The target is the ADP-ribose pyrophosphatase YjhB (NUDIX family) from Alphaproteobacteria.

Target sequence: MSITEKFEDHVIVTPEPRVQVAALCHRKGAKGREVLLVTSSRGRWILPKGWPIDGLSDGDAALQEAWEEAGVREGRVTPKPIAKFDGVKRFDSGEEIPARVRVYGVKVRQLVRKFPEYKRRERRWVSLAKAAKLLTEKGYVKALRAI

Starting minibinder sequence: QLSLAERLRRALERLREDMLEIFRDLGGTDAEFDAAFALAAAAVARRRERARRAGRRRPRTEDDDLDDLRHLSRRFWAIFGFGFLRRRRQ

Computed backbone of the complex, before any changes:
């Protein structure tokens, strides 16, 4: 009798708080600090973000998202989050679950043009002020102030 | 009129080819790629089987398959983490 056979009789799917790690990628530009935004599948400007990764610290997972979604080849990630906030993940069905976002600062040292998602994402360096306007969650403002 | 399974297979092959191209650009060998890709694919397969056996009531959709491909990519790149990709140039 396998462990999976026992689970079939007892499984109840329940909503659970979901942790997401986000990468606030930044550099010093000619007119001040800039942040790197990427488009979502629906064209909204967002931070690189995803679920924690088994075997990586959350900071390293955030850096991994910056690689996959924004092409950050090398960067220095903060050892702790620079901001945390509670949000709600809304599905197309209208279902909502709690989502906890942990934002890590990533000082970008190198970008590359070919990265895992380069065919389906646009990326753009923007000023802190523009990022604050484009990023809708208030928790990101706290992160922007920390870089 | 491709089946859902055939669409998934083609999408997986395109993903694999794109990942290999990037991996080679970073200095990885084909042997390293094959080993890591097999591990990531196996992990995704186990994840799909656990979800199926958990008695999920809704049918699988193309979006679920695309999510699995995204998970595969994340699992693959995580195998190499900072130690391989970020220090390969030494």
């Amino acid at each position: 009798m396998s462990i999976t056979e026992k689970f079939e009789d007892h499984v109840i799917v329940t909503p659970e708080p979901r942790v997401q790690v986000a990468a606030l990628c930044h550099r010093k530009g000619a007119k001040g600090r800039e942040v790197l935004l990427v488009t979502s599948s629906r064209g909204r400007w967002i931070l690189p973000k995803g679920w924690p990764i088994d075997g990586l610290s959350d900071g390293d997972a955030a850096l991994q998202e910056a690689w996959e979604e924004a092409g950050v080849r090398e960067g220095r990630v903060t050892p702790k989050p620079i901001a945390k906030f509670d949000g709600v993940k809304r599905f197309d069905s209208g279902e909502e679950i709690p989502a906890r976002v942990r934002v890590y600062g990533v000082k970008v040292r190198q970008l590359v043009r070919k990265f895992p998602e380069y065919k389906r994402r646009e990326r753009r360096w923007v000023s802190l002020a523009k990022a604050a306007k484009l990023l809708t969650e208030k928790g990101y403002v706290k992160a922007l102030r920390a870089i | 009129q491709l089946s859902l399974a055939e669409r998934l297979r083609r999408a997986l092959e395109r993903l694999r080819e794109d990942m290999l191209e990037i991996f080679r650009d970073l200095g990885g060998t084909d042997a390293e790629f094959d080993a890591a890709f097999a591990l990531a694919a196996a992990a995704v397969a186990r994840r799909r089987e656990r979800a199926r056996r958990a008695g999920r009531r809704r049918p699988r959709t193309e979006d679920d398959d695309l999510d699995d491909l995204r998970h595969l990519s994340r699992r693959f790149w995580a195998i190499f983490g900072f130690g391989f990709l970020r220090r390969r140039r030494q």

All complex structures and binding outcomes below are computed predictions, not measurements.

## Candidate 1: L85H

Leu85, in binder helix 4, hydrogen-bonds through its backbone to target Arg73. For binding to the target, L85H is predicted to be neutral. His85 makes no stable contact, and the binder shifts, taking its Phe82 off target Asp60. These contacts seem dispensable, and the starting design remains the parent sequence.

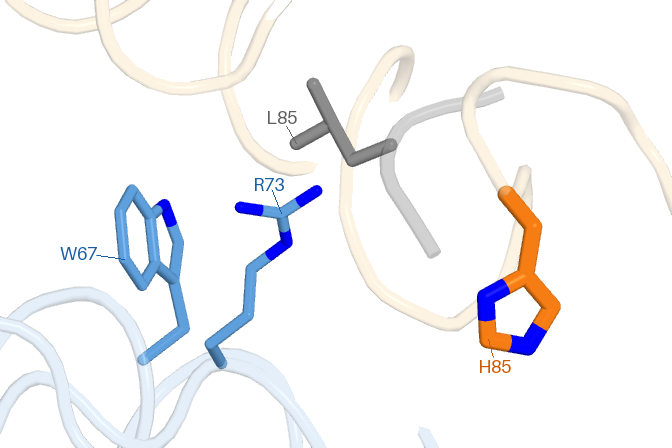
L85H beside target Trp67 and Arg73, with the old side chain gray, the new one orange and target residues blue. Dashes in these pictures mark polar contacts in a single prediction; the text goes by what most predictions agree on, which may be fewer bonds.

## Candidate 2: D18E

Asp18, in binder helix 1, forms a salt bridge with target Lys119. In the presence of D18E, predicted binding appears unaffected. The longer acid pairs with target Arg120 in a shifted pose, while binder Arg74 loses its bridges to target Glu68 and Glu69. The charges can apparently rearrange at little cost. The replacement is not retained.

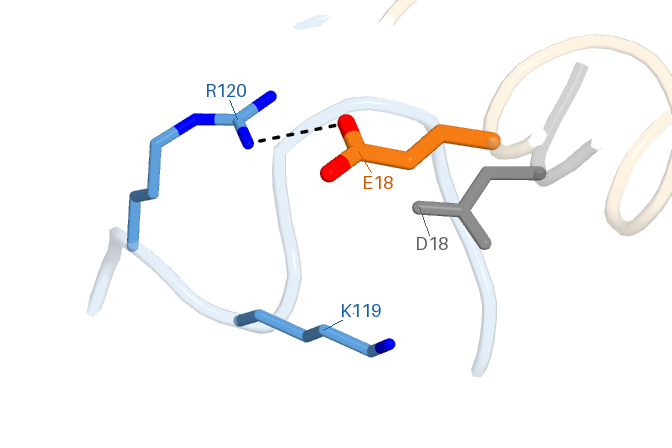
D18E with target Lys119 and Arg120.

## Candidate 3: D18T

D18T removes the helix 1 charge that pairs with target Lys119. Once it is made, the binder is expected to grip about as tightly as the parent sequence does. Thr18 hydrogen-bonds to Lys119, and a shift in pose rearranges the contacts of binder Arg74 and Phe82. A neutral polar group seems sufficient here. The parent sequence is unchanged.

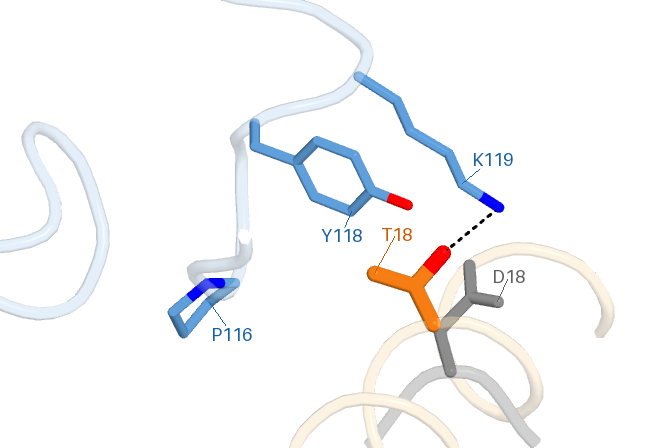
D18T with target Pro116, Tyr118 and Lys119.

## Candidate 4: D25E and W77L

Asp25, in binder helix 1, grazes target Lys114, while Trp77, in helix 3, rests against target Trp67, Glu68 and Pro116. D25E and W77L are evaluated together, and the result is a far looser predicted binder than the parent sequence. No reliable pose emerges, and the pair is dropped. Loss of the broad indole ring is a plausible cause, though the replacements are not separated.

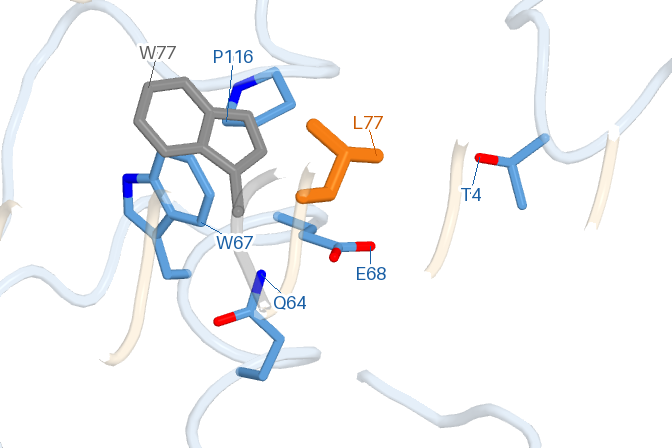
W77L with target Gln64, Trp67, Glu68 and Pro116.

## Candidate 5: W77S

W77S puts a small polar side chain in place of the ring that meets target Trp67, Glu68 and Pro116. Modeling suggests that it greatly loosens binding versus the parent sequence. The binder cannot be placed with confidence, probably because serine cannot cover the surface that tryptophan buries. The replacement is discarded.

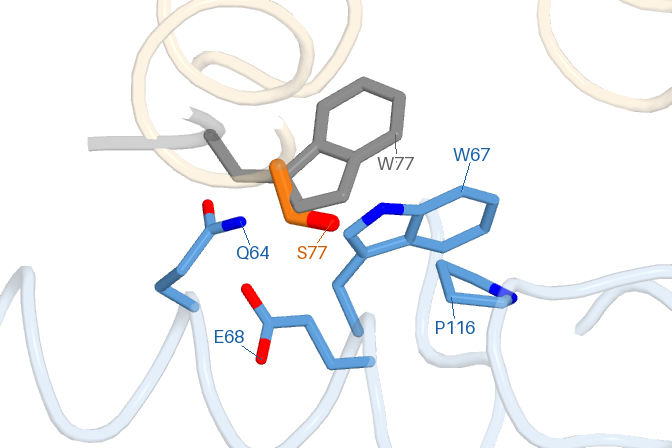
W77S with target Gln64, Trp67, Glu68 and Pro116.

## Candidate 6: R46E and A78V

Arg46, in binder helix 2, has no stable target contact, and Ala78, in helix 3, brushes target Ile53, Leu56 and Gln64. For binding, R46E with A78V is predicted to be beneficial. Val78 packs against Gln64, while Glu46 finds no steady partner. The pose shifts so that binder Ile22 reaches target Tyr118, although binder Leu26, Arg74 and Phe82 each give up a contact. Valine may fill space that alanine leaves open, but its effect is not isolated. This candidate becomes the parent sequence.

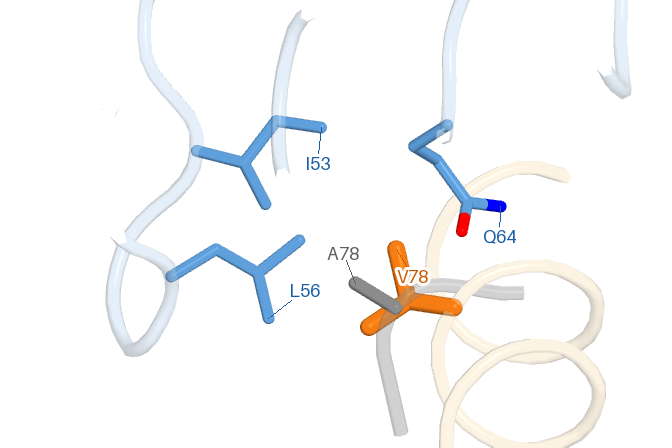
A78V with target Ile53, Leu56 and Gln64.

## Candidate 7: I22E and R86D

Ile22, in binder helix 1, nestles against target loop residues Lys114, Phe115, Pro116 and Tyr118. Arg86, in binder helix 4, forms a salt bridge with target Asp60. In the presence of I22E and R86D, predicted binding appears sharply diminished, with no dependable pose. Burying an acid in a largely nonpolar patch and placing another near Asp60 could both contribute. Neither is kept.

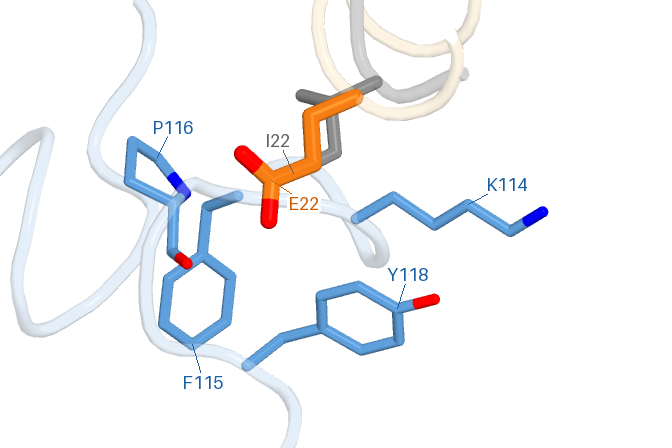
I22E with target Lys114, Phe115, Pro116 and Tyr118, the variant superimposed on the earlier design's pose.

## Candidate 8: G81N

Gly81, in binder helix 3, makes only glancing contact with target Gln64. Once G81N is made, the binder is expected to grip far more tightly than the parent sequence does. Asn81 hydrogen-bonds to Gln64, binder Arg74 gains packing against target Ile53, and binder Phe82 settles onto target Asp60 and Gln64, although binder Trp77 leaves target Glu68. The amide likely supplies a polar partner that glycine cannot, and may also steady the helix. G81N joins the parent sequence.

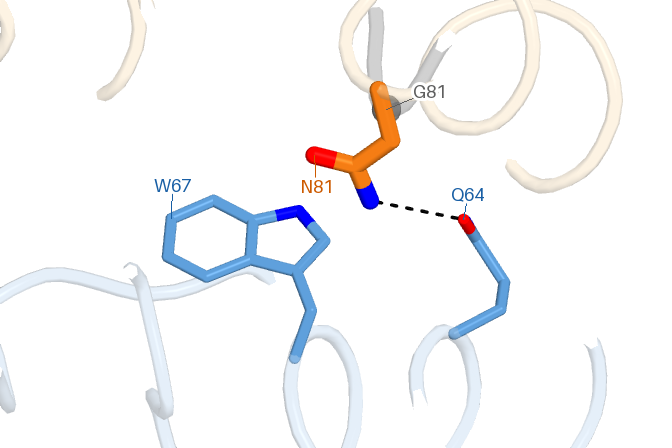
G81N with target Gln64 and Trp67.

## Candidate 9: R75K and W77R

In binder helix 3, Arg75 skims target Asp54, and Trp77 lies against target Trp67 and Pro116. Evaluated together, R75K and W77R give a far looser predicted binder than the parent sequence. Lys75 stays peripheral, while Arg77 forms a salt bridge with target Glu68 and a backbone hydrogen bond to target Gln64. The pose shifts, parting binder Ile22 from target Tyr118 and binder Leu26 from target Trp67. The new polar contacts apparently cannot offset the lost packing, and the pair is dropped.

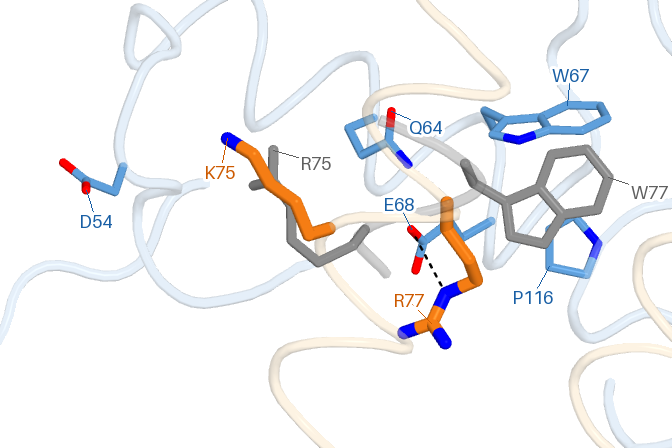
W77R and R75K with target Asp54, Gln64, Trp67, Glu68 and Pro116.

## Candidate 10: F80V and N81P

In binder helix 3, Phe80 leans on target Trp67 and Asn81 hydrogen-bonds to target Gln64. The modeled complex suggests that F80V with N81P greatly loosens binding. Both interactions disappear, as does the packing of binder Phe82 against Gln64. Proline cannot donate a hydrogen bond and tends to distort helices, making it the likelier cause, though Val80 may contribute. The parent sequence stands.

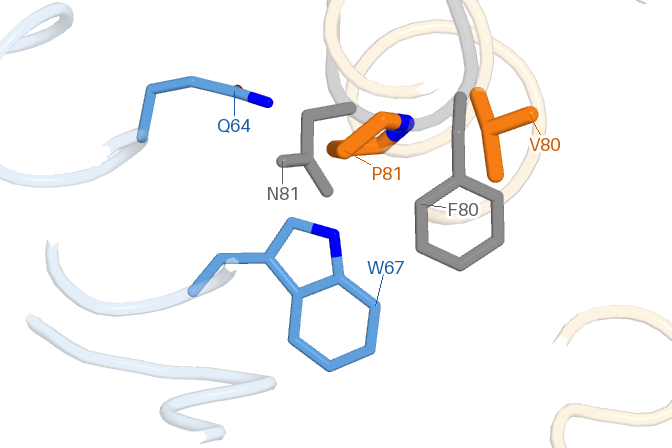
N81P and F80V with target Gln64 and Trp67.

## Candidate 11: E21V and W77L

Glu21, in binder helix 1, forms a salt bridge with target Lys114, and binder Trp77 covers target Trp67 and Pro116. For binding, E21V with W77L is predicted to be strongly detrimental. Val21 loses the bridge. Leu77 still reaches Trp67 and Pro116, but in a shifted pose that costs binder Ile22 and Leu26 packing contacts. Both the lost charge and the smaller side chain at 77 may matter, and neither replacement is retained.

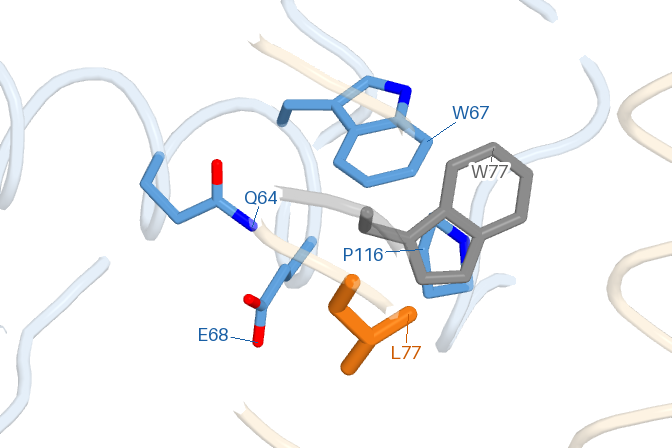
W77L with target Gln64, Trp67, Glu68 and Pro116.

## Candidate 12: L26A and R56K

Leu26, in binder helix 1, touches target Trp67 and Val112, whereas Arg56, in a binder loop, has no steady partner. With L26A and R56K present, predicted binding appears unaffected. Neither new residue holds a target contact, and binder Trp77 regains target Glu68. The Leu26 packing therefore seems secondary. The pair is not carried forward.

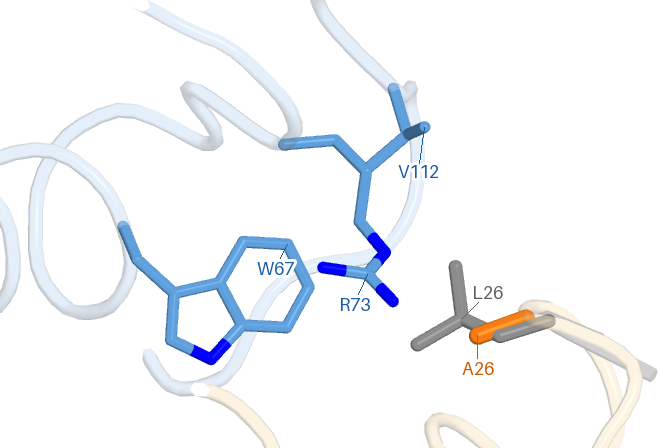
L26A with target Trp67, Arg73 and Val112.

## Candidate 13: R87P

Arg87, in binder helix 4, makes no lasting target contact. Once R87P is made, the binder is expected to hold the target about as tightly as the parent sequence does. Pro87 is similarly unengaged, and binder Trp77 picks up target Glu68. Proline is probably tolerated because it sits near the chain's end and removes no interface contact. The parent sequence is unchanged.

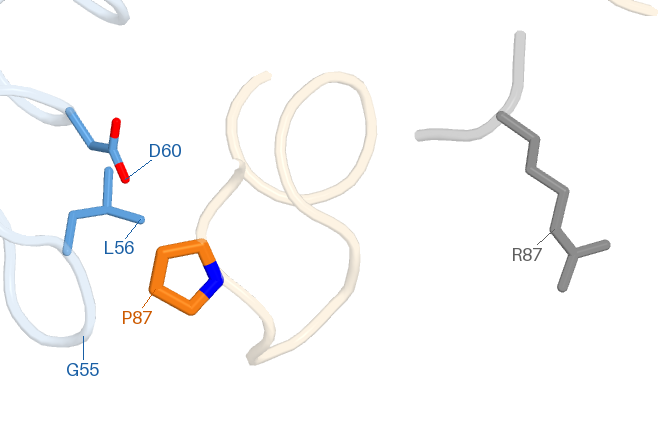
R87P with target Gly55, Leu56 and Asp60, the old binder superimposed on the new pose.

## Candidate 14: W77L and V78T

In binder helix 3, Trp77 meets target Trp67 and Pro116, and Val78 meets target Gln64. W77L and V78T are evaluated together, and the result is a much looser predicted binder than the parent sequence. Leu77 contacts target Trp67 and Glu68 but not Pro116, and Thr78 moves to target Leu56. Binder Ile22, Leu26 and Arg74 lose packing as the pose shifts. New contacts elsewhere seem unable to compensate, and the pair is discarded.

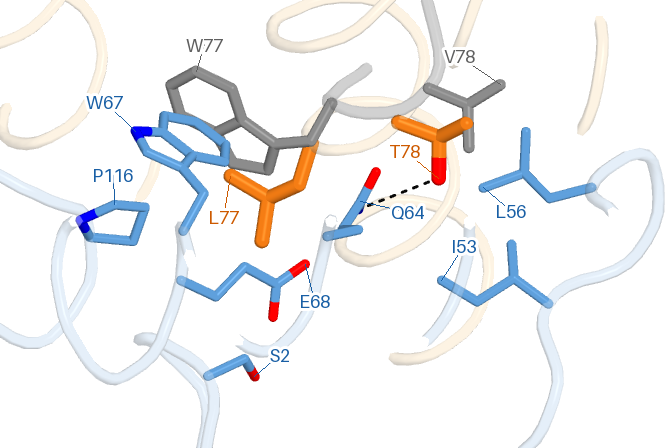
W77L and V78T with target Leu56, Gln64, Trp67, Glu68 and Pro116, the old binder superimposed on the new pose.

## Candidate 15: F80L and R89H

Binder Phe80 rests on target Trp67, while Arg89, in binder helix 4, lies along target Arg73 and hydrogen-bonds to its backbone. The modeled complex suggests that F80L with R89H leaves binding essentially unchanged. Leu80 has no stable contact and His89 only grazes target Glu74, but binder Asn81 gains a hydrogen bond to Arg73. The lost contacts may be minor, or offset by this bond. Neither replacement is adopted.

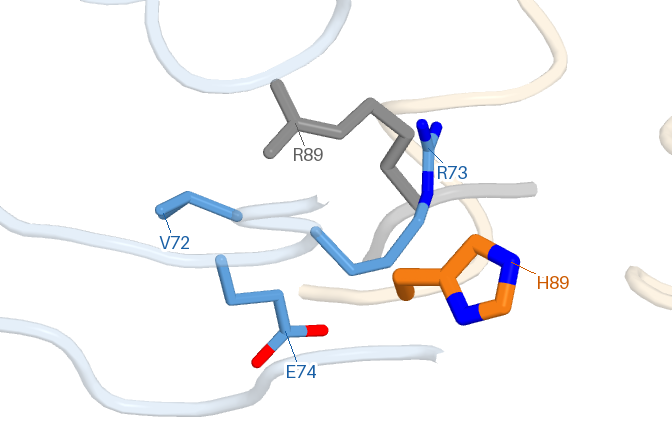
R89H with target Val72, Arg73 and Glu74.

## Candidate 16: D25E and W77L

In the current parent sequence, Asp25 packs against target Lys114, and Trp77 against target Trp67 and Pro116. For binding, D25E with W77L is predicted to be strongly detrimental here too. Glu25 adds a salt bridge to target Arg113, and Leu77 touches target Trp67, Glu68 and Pro116. However, the pose shifts, and binder Ile22, Leu26 and Arg74 again lose packing. Leucine may reach this surface only by reseating the binder, although W77L is never tested alone. The pair is dropped.

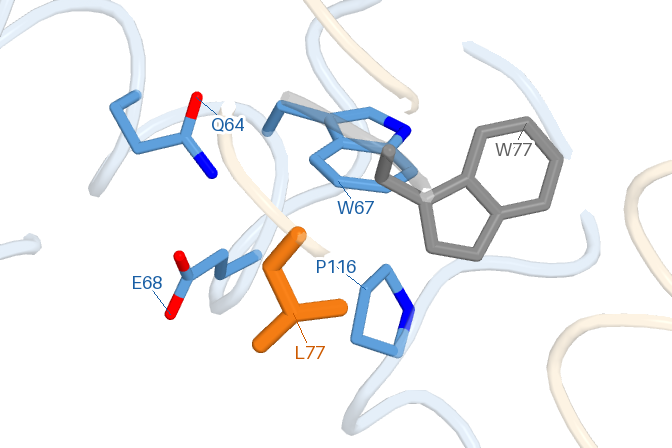
W77L with target Gln64, Trp67, Glu68 and Pro116.

## What the predictions favor

Candidate 8, carrying R46E, A78V and G81N, ranks best overall, with a confidently modeled interface and far better predicted binding than the starting design.

Final sequence: QLSLAERLRRALERLREDMLEIFRDLGGTDAEFDAAFALAAAAVAERRERARRAGRRRPRTEDDDLDDLRHLSRRFWVIFNFGFLRRRRQ

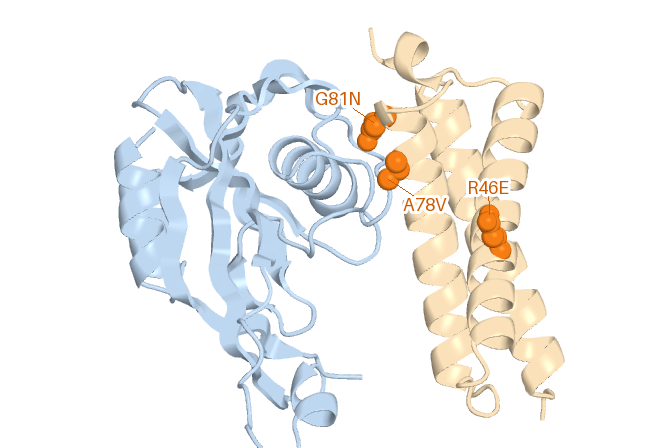
The final complex, with the target pale blue, the binder pale orange and side chains that differ from the start as orange spheres.

The predictions favor a binder whose helices 1 and 3 cover the target helix around Gln64 and Trp67 and the target loop from Lys114 to Lys119. Tryptophan at binder position 77 and a hydrogen-bonding asparagine at 81 have the clearest support, since single replacements isolate each. Paired replacements also point to nonpolar side chains at 22 and 78, here isoleucine and valine. In the final model, binder Arg74 pairs with target Glu65 and Glu68, binder Glu21 pairs with target Lys114, and binder Phe82 adds packing, though none is tested alone.

Binder positions 18, 26, 56, 80, 85, 87 and 89 tolerate the replacements tried. The predictions disfavor a smaller or charged residue at 77 and, on the evidence of paired replacements, acids at 22 and 86 and proline at 81.